Researcher: The target is TATA-box-binding protein B: MSTLADTIHIENVVASSDLGQELALDQLSTDLPGAEYNPEDFPGVVYRLQEPKSATLIFRSGKVVCTGAKSVDDVHEALGIVFGDIRELGIDVTSNPPIEVQNIVSSASLEQSLNLNAIAIGLGLEQIEYEPEQFPGLVYRLDDPDVVVLLFGSGKLVITGGQNPDEAEQALAHVQDRLTELGLLD

The starting antibody Fv, numbered sequentially along each chain, is: VH: QVQLQQSGPRLVRPSQTLSLTCAISGDTNALLLSPWSWIRQSPSRGLEWLGRTSIAFEVYNDYAVSVKSRITVNPDTSRNQFTLQLNSVTPEDTALYYCARLDLYTQAFDIWGQGTLVTVSS VL: QSALTQPASVSGSPGQSITISCTGTSSDVKRYDDVSWYQQHPDKAPKVLLYEVSERPSGVSSRFSGSKSGNTASLTISGLQAEDQADYHCSSASLSTPVVFGGGTKLTVL

Predicted complex (target, then binder):
């Protein structure tokens, strides 16, 4: 039997960086194969990579945002490739631009149905939001790790707001422990 | 999994403003980077994209030429939602209205709201 | 902005293969590298079948395949089944362009 940690899948990683100079986006989009730029519709260049699969938004200010990566390592690799491609065009990109992970979205499962009403009562109203007429999941904000867990009646979880991939496993373990203490998990 | 829940009136009189809300659940930073669109559907016009809002470092909006003079799409990051306002409606604005997410990597609308049928009549 | 033209209807018998076309008007054929396909059953929202011409999201049957030649994208459904009876839409979409949908194709399974 697999452990519940084996159910964790990273669904998306968002990271940002700054190239340290302004960019001529018209020229950049012409020189980067496959880049899209149409400032009438969006002010940034959209540059997609096949490996690792990702999309990077590149703005005139030199700020960049990368999304669609399935791991933190992949987002670092993707941005490294983007920086290298820009440098090959003769643009003086800051050496080792810092990369900041903005959000990691993960899914997981407790592999059993949950009674969300009972869970809301057991966890207490100060740490949860549960308004099933507006959203079918129970919102559980954790302090350690500092993430938000969405619990669904199916036993599925969404873990969001993290900046470190270990936080999804920590959050899953915390939720599992708390629900077990409350007698709400088998 | 991200889910979209639409709300708003189903009957609007001609010359009034149609206002719809799309609430986003399943990701506390859902409005970040993903473009969020309003799309409507009628038997005579099929699916018709109206406009979008996206947030990276600032809010960026883009609207279909056909409605550009009458439309506003606004994000509300504090409530994790975005809205449609379509001014000066006529009976030809009667349609089933959807909110939808464009996945920036696949460039496909992978998540749709449940749809809101809006009738514009006296 | 470019228009996308689809046949209004197509039909096929169970077990057959059918193809639905989606033809654009732009001579810049790279514009159509981002074509997506959606299936829509009555009273349901559209559901993505294919993106980037031929890529299938997780959970979509391999009976659905896509291709492109010039300004025409094609959706092929092999091994036609009764539940394939639906409306099918194509789109060309990106953050850098206004979104365009085809007029839709009603598939009837005989």
């Amino acid at each position: 039997m697999s452990t519940l940690a084996d159910t964790i899948h990273i669904e998306n990683v968002v990271a940002s960086s700054d190239l340290g100079q302004e960019l001529a986006l018209d020229q950049l989009s012409t020189d980067l194969p496959g880049a899209e730029y149409n400032p009438e519709d969006f002010p940034g260049v959209v540059y997609r990579l096949q490996e690792p699969k990702s999309a990077t938004l590149i703005f005139r200010s030199g700020k960049v945002v990368c999304t669609g990566a399935k791991s933190v390592d992949d987002v670092h690799e993707a941005l490294g490739i983007v920086f290298g491609d820009i440098r090959e065009l003769g643009i003086d990109v800051t050496s080792n631009p810092p990369i900041e992970v903005q959000n990691i979205v993960s899914s997981a499962s407790l592999e059993q149905s949950l009674n969300l009403n009972a869970i809301a009562i057991g966890l207490g109203l100060e740490q949860i939001e549960y308004e099933p007429e507006q959203f079918p999941g129970l919102v559980y904000r954790l302090d350690d790790p500092d993430v938000v867990v969405l619990l669904f009646g199916s036993g599925k979880l969404v873990i969001t707001g993290g900046q470190n991939p270990d936080e999804a496993e920590q959050a899953l373990a915390h939720v599992q422990d708390r629900l077990t203490e409350l007698g709400l998990l088998d | 999994q991200v889910q979209l829940q639409q709300s708003g009136p189903r009957l609007v009189r001609p010359s009034q403003t149609l206002s719809l809300t799309c609430a986003i659940s399943g990701d506390t930073n859902a409005l970040l980077l993903s473009p969020w669109s309003w799309i409507r559907q009628s038997p005579s016009r099929g699916l018709e994209w109206l406009g979008r809002t996206s947030i990276a470092f600032e809010v960026y909006n883009d609207y279909a030429v056909s409605v550009k003079s009458r439309i506003t799409v606004n994000p509300d990051t504090s409530r994790n939602q975005f809205t449609l306002q379509l001014n000066s409606v006529t009976p030809e604005d009667t349609a089933l209205y959807y909110c939808a997410r464009l996945d920036l990597y696949t460039q496909a609308f992978d998540i749709w709201g449940q749809g809101t049928l809006v009738t514009v009549s006296s | 902005q470019s228009a996308l033209t689809q046949p209004a209807s197509v039909s096929g018998s169970p077990g057959q293969s059918i193809t639905i076309s989606c033809t654009g008007t732009s001579s810049d054929v790279k514009r159509y590298d981002d074509v997506s396909w959606y299936q829509q059953h009555p009273d349901k929202a559209p559901k993505v079948l294919l993106y980037e011409v031929s890529e299938r999201p997780s959970g979509v049957s391999s009976r659905f395949s896509g291709s492109k030649s010039g300004n025409t994208a094609s959706l092929t459904i092999s091994g036609l089944q009764a539940e394939d009876q639906a409306d099918y839409h194509c789109s060309s979409a990106s953050l850098s362009t206004p979104v365009v949908f085809g007029g839709g194709t009603k598939l009837t399974v005989l």

Modeller: Every structure here, and every gain, loss or neutral effect, is computed rather than measured.

Researcher: How does heavy-chain tyrosine 60 to phenylalanine stack up against the starting sequence?

Modeller: Behind it in predicted binding. Tyr60, in CDR-H2, rests against target Phe42, Pro43 and Phe59. Phenylalanine lacks only the hydroxyl, which suggests that group matters, but the variant cannot be placed reliably enough to say why.

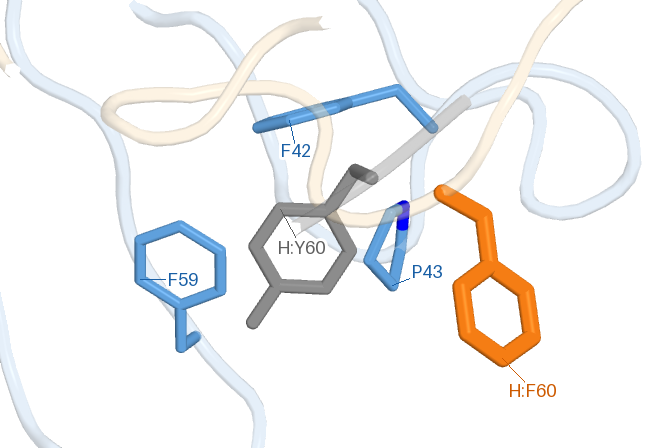
Heavy-chain tyrosine 60 (gray) to phenylalanine (orange), overlaid on the parent's pose beside target Phe42, Pro43 and Phe59 (blue). These views use one predicted model apiece and draw its polar contacts as dashes; the text counts only contacts that most of the models share.

Researcher: Is heavy-chain tyrosine 105 to valine an upgrade?

Modeller: Yes, a large predicted upgrade, and it becomes the parent sequence. Both CDR-H3 residues touch target Lys53 and Ser54 and make a backbone hydrogen bond to target Arg48. The smaller side chain may let other loops settle closer: light-chain Asp34 and Glu52 gain salt bridges to target Arg48 and Lys53 respectively, and heavy-chain Asn29 gains a hydrogen bond to target Asn103.

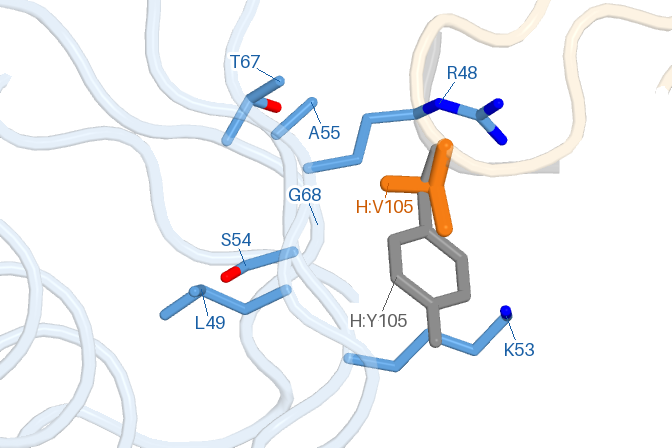
Heavy-chain tyrosine 105 to valine, beside target Arg48, Lys53 and Ser54.

Researcher: Does heavy-chain threonine 28 to lysine make a weaker or stronger partner?

Modeller: Apparently neither, as modelled. This CDR-H1 lysine keeps contact with target Val148 and Thr160, adding hydrogen bonds and a salt bridge to target Asp146. The cost of desolvating and immobilising lysine may cancel those gains. Threonine stays.

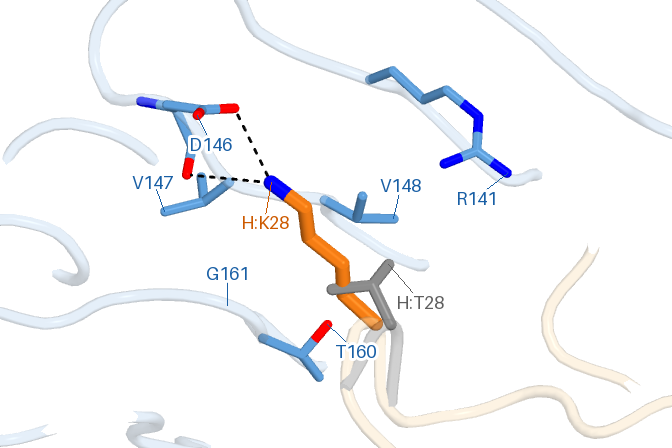
Heavy-chain threonine 28 to lysine, beside target Asp146, Val148 and Thr160.

Researcher: How does light-chain aspartate 34 to glutamate compare with the parent sequence?

Modeller: Roughly level in predicted binding, so aspartate stays. The longer CDR-L1 side chain remains near the like charge of target Glu36 and loses the salt bridge to target Arg48. The contacts don't explain why that costs so little.

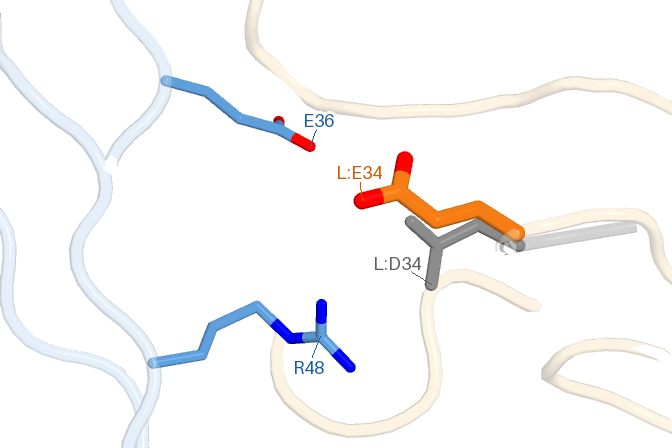
Light-chain aspartate 34 to glutamate, beside target Glu36 and Arg48.

Researcher: Is heavy-chain asparagine 29 to isoleucine, with light-chain leucine 95 to valine, an upgrade?

Modeller: No, a predicted downgrade. Isoleucine gives up the hydrogen bond to target Asn103 and finds no lasting contact. In CDR-L3, the shorter valine reaches target Phe42 and Val46 but no longer Leu57. Heavy-chain Asp27 also loses its hydrogen bond to target Thr160. Either edit could be responsible.

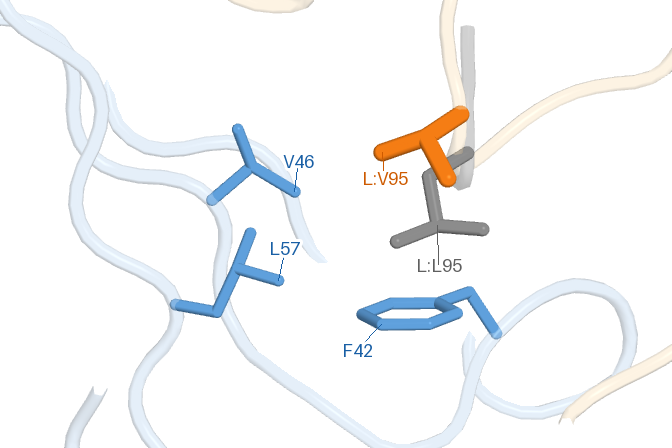
Light-chain leucine 95 to valine, beside target Phe42, Val46 and Leu57.

Researcher: Do light-chain serine 96 to aspartate and threonine 97 to serine make a weaker or stronger partner?

Modeller: Much weaker, the prediction suggests. Both original CDR-L3 residues only graze the target, and the variant has no dependable pose. Aspartate might be repelled by target Glu36 and Asp41, though neither edit is tested alone.

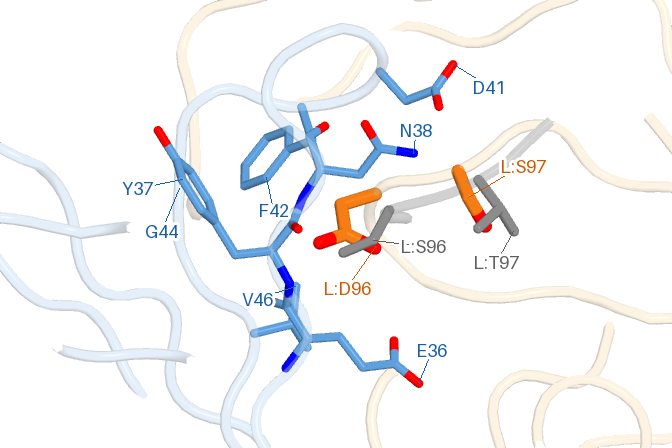
Light-chain serine 96 to aspartate and threonine 97 to serine, overlaid on the parent's pose near target Glu36, Asn38 and Asp41.

Researcher: How does heavy-chain serine 54 to leucine, with light-chain threonine 97 to serine, stack up against the parent sequence?

Modeller: Ahead of it in predicted binding, and both edits carry forward. In CDR-H2, leucine lies against target Phe42, which serine only brushed. Light-chain position 97 still skims target Asp41, while light-chain Pro98 leaves it. Heavy-chain Arg52 gains a hydrogen bond to that aspartate's backbone, and heavy-chain Thr28 replaces Asp27 in bonding to target Thr160. Covering the aromatic ring plausibly helps, but leucine's share isn't isolated.

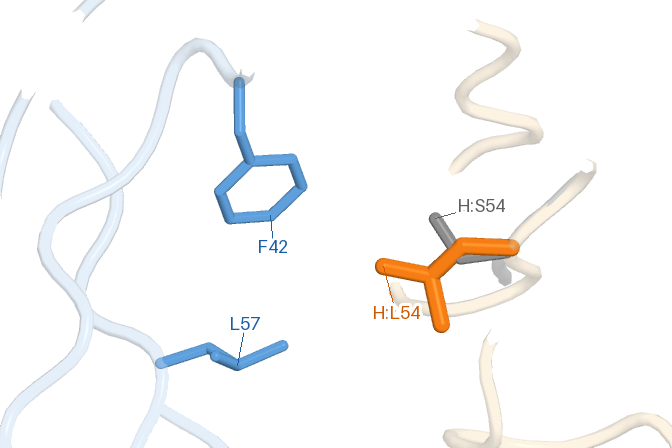
Heavy-chain serine 54 to leucine, beside target Phe42 and Leu57.

Researcher: Is heavy-chain threonine 28 to tryptophan, with light-chain leucine 95 to tyrosine, an upgrade?

Modeller: No, a large computed downgrade. Tryptophan adds contact with target Val139 but drops the hydrogen bond to target Thr160. Tyrosine keeps target Phe42 but loses Val46. Heavy-chain Asn29 also parts from target Asn103. Despite new hydrogen bonds elsewhere, one or both rings may be too bulky.

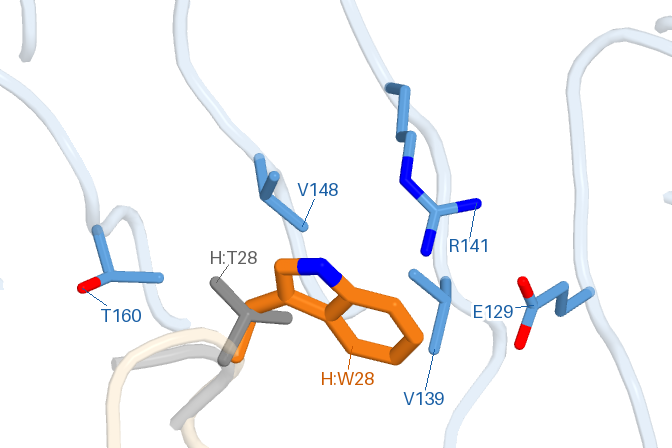
Heavy-chain threonine 28 to tryptophan, beside target Val139, Val148 and Thr160.

Researcher: Do heavy-chain tyrosine 60 to aspartate and valine 105 to glutamate give a weaker or stronger partner?

Modeller: Far weaker, by prediction. The tyrosine lies on target Phe42, Pro43 and Phe59, and the valine on target Lys53, Ser54 and Ala55. Burying carboxylates in their place is probably costly, but there is no trustworthy pose, and the edits can't be separated.

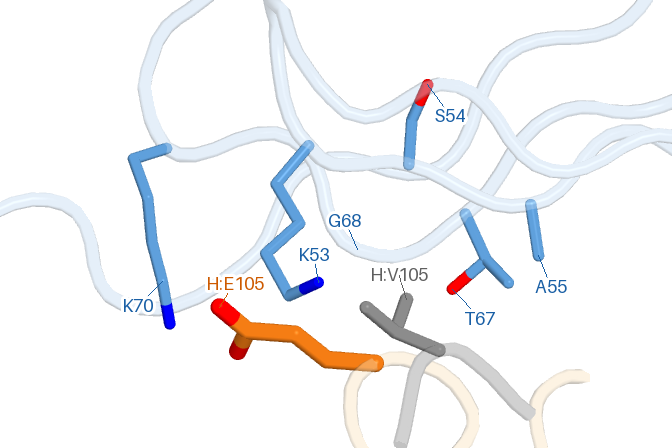
Heavy-chain valine 105 to glutamate, overlaid on the parent's pose near target Lys53, Ser54 and Ala55.

Researcher: How does light-chain leucine 95 to lysine fare against the parent sequence?

Modeller: Behind it in modelled binding. Leucine covers target Phe42 and Val46, whereas lysine holds no stable contact. As a lone edit, this is the clearest sign that the patch prefers a hydrophobic partner.

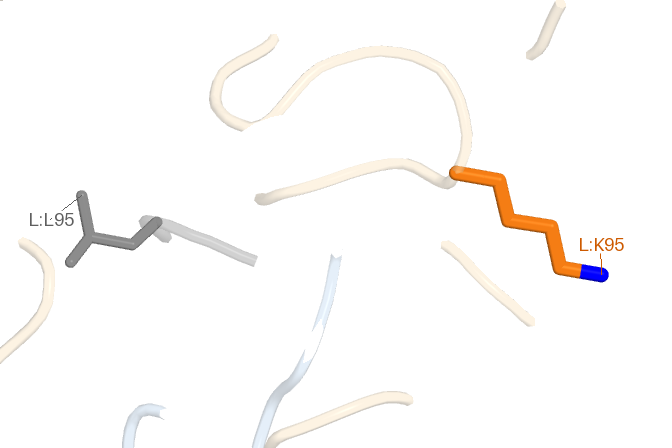
Light-chain leucine 95 to lysine, with the parent overlaid on the variant's pose.

Researcher: Is heavy-chain leucine 33 to tyrosine, with heavy-chain arginine 52 to phenylalanine, an upgrade?

Modeller: Yes, a predicted upgrade, and both join the parent sequence. In CDR-H1, tyrosine keeps target Val14 and Val65, trading Leu57 and Thr67 for Gln102. In CDR-H2, phenylalanine loses arginine's hydrogen bond and only brushes target Asp41 and Phe42. Light-chain Ser94 gains a hydrogen bond to target Glu36. These exchanges don't reveal which edit helps.

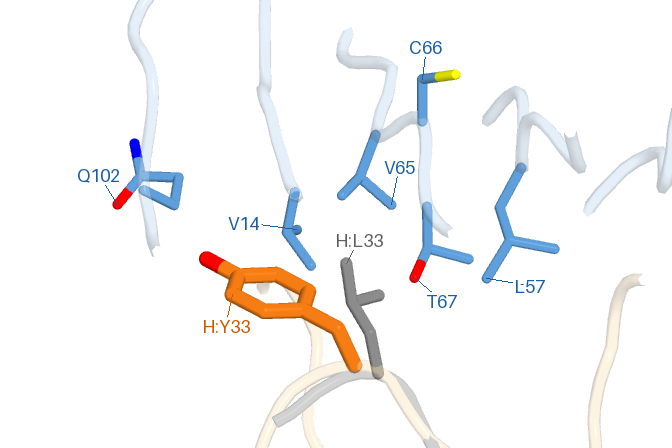
Heavy-chain leucine 33 to tyrosine, beside target Val14, Val65 and Gln102.

Researcher: Does heavy-chain glutamine 107 to glutamate, with light-chain serine 96 to leucine, make a weaker or stronger partner?

Modeller: Weaker, it appears from the prediction. Leucine adds contacts around target Tyr37, Phe42 and Val46. The CDR-H3 glutamate turns glutamine's contact with target Arg48 into a salt bridge, but sits near the like charge of target Glu36. Meanwhile light-chain Asp34 loses its bridge to that arginine, and light-chain Ser94 its hydrogen bond. The new charge pair may merely displace an existing one, though either edit could cause the decline.

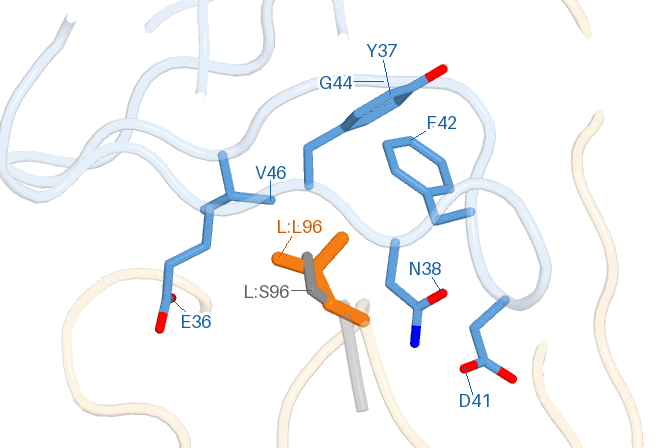
Light-chain serine 96 to leucine, beside target Glu36, Tyr37, Phe42 and Val46.

Researcher: How does heavy-chain asparagine 29 to histidine stack up?

Modeller: Roughly level in computed binding, so asparagine stays. Histidine loses the hydrogen bond to target Asn103 but still leans on it, and reaches target Gly161. That bond seems dispensable when contact remains.

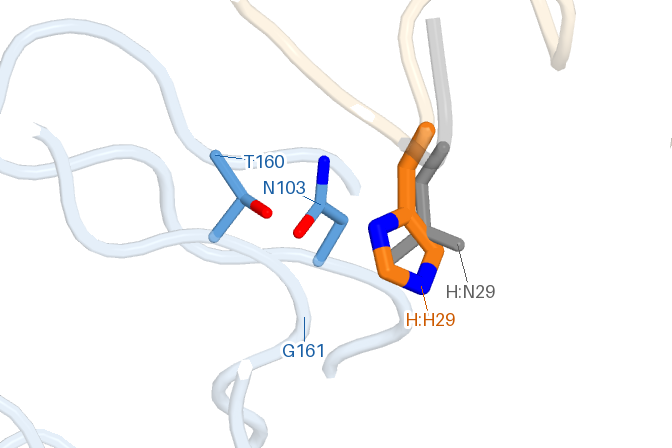
Heavy-chain asparagine 29 to histidine, beside target Asn103, Thr160 and Gly161.

Researcher: Is heavy-chain threonine 28 to leucine an upgrade?

Modeller: No, more of a predicted sidegrade, and it isn't kept. Both residues rest on target Val148, so the extra hydrocarbon apparently finds little more to cover.

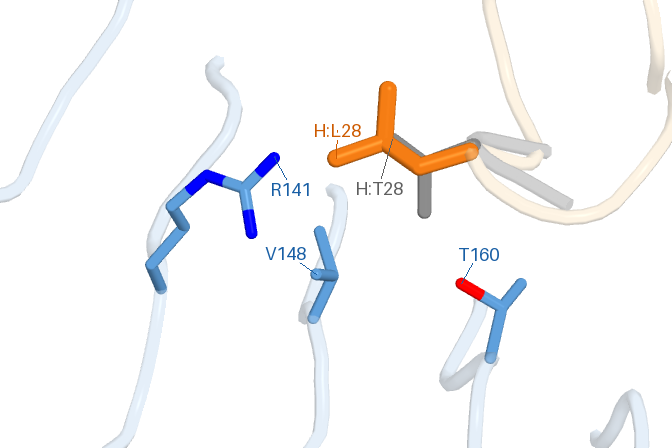
Heavy-chain threonine 28 to leucine, beside target Arg141, Val148 and Thr160.

Researcher: Do heavy-chain tyrosine 33 to leucine and phenylalanine 57 to isoleucine give a weaker or stronger partner?

Modeller: Weaker, as modelled. Leucine keeps target Val14 and Val65, swapping Gln102 for Thr67. In CDR-H2, isoleucine retains target Phe59 and Lys63 but loses Ser16, Val64 and Val65. Light-chain Ser94 also loses its hydrogen bond. A flat ring probably covers these strands better, but neither edit is isolated.

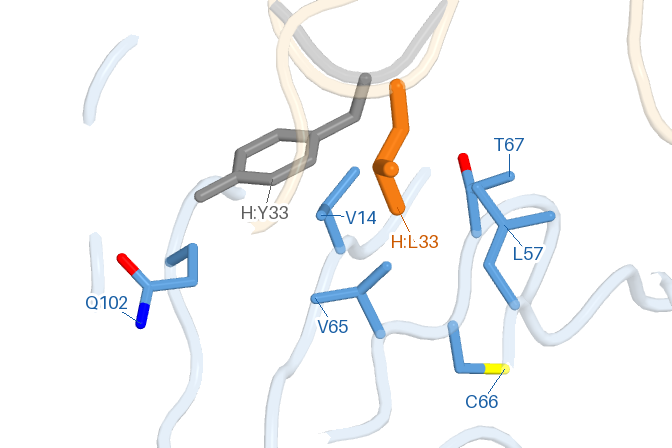
Heavy-chain tyrosine 33 to leucine, beside target Val14, Val65, Thr67 and Gln102.

Researcher: Which design is best overall?

Modeller: The one carrying heavy-chain Tyr33, Phe52, Leu54 and Val105 with light-chain Ser97. It has a confidently modelled interface and is predicted to bind far better than the start: VH: QVQLQQSGPRLVRPSQTLSLTCAISGDTNALLYSPWSWIRQSPSRGLEWLGFTLIAFEVYNDYAVSVKSRITVNPDTSRNQFTLQLNSVTPEDTALYYCARLDLVTQAFDIWGQGTLVTVSS VL: QSALTQPASVSGSPGQSITISCTGTSSDVKRYDDVSWYQQHPDKAPKVLLYEVSERPSGVSSRFSGSKSGNTASLTISGLQAEDQADYHCSSASLSSPVVFGGGTKLTVL

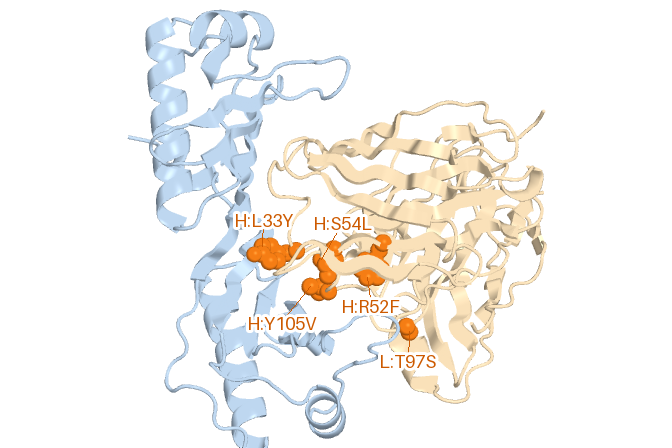
The final complex, with the target pale blue, the binder pale orange and the changed side chains as orange spheres.

Researcher: What does this target want from a binder?

Modeller: The predictions favor hydrophobic cover for the target's strands and its Phe42 loop: aromatics at heavy-chain 33, 57 and 60, and leucines at heavy-chain 54 and light-chain 95. Of these, only heavy-chain Tyr60 and light-chain Leu95 are supported by single edits. The clearest preference is compact valine over tyrosine at heavy-chain 105, accompanied by light-chain Asp34 and Glu52 pairing with target Arg48 and Lys53. Heavy-chain 28 and 29 tolerate some variety.

They disfavor lysine at light-chain 95 and removing the hydroxyl at heavy-chain 60. Paired edits also caution against acids at heavy-chain 60 and 105, new acids near target Glu36 and Asp41, and large rings at heavy-chain 28 and light-chain 95.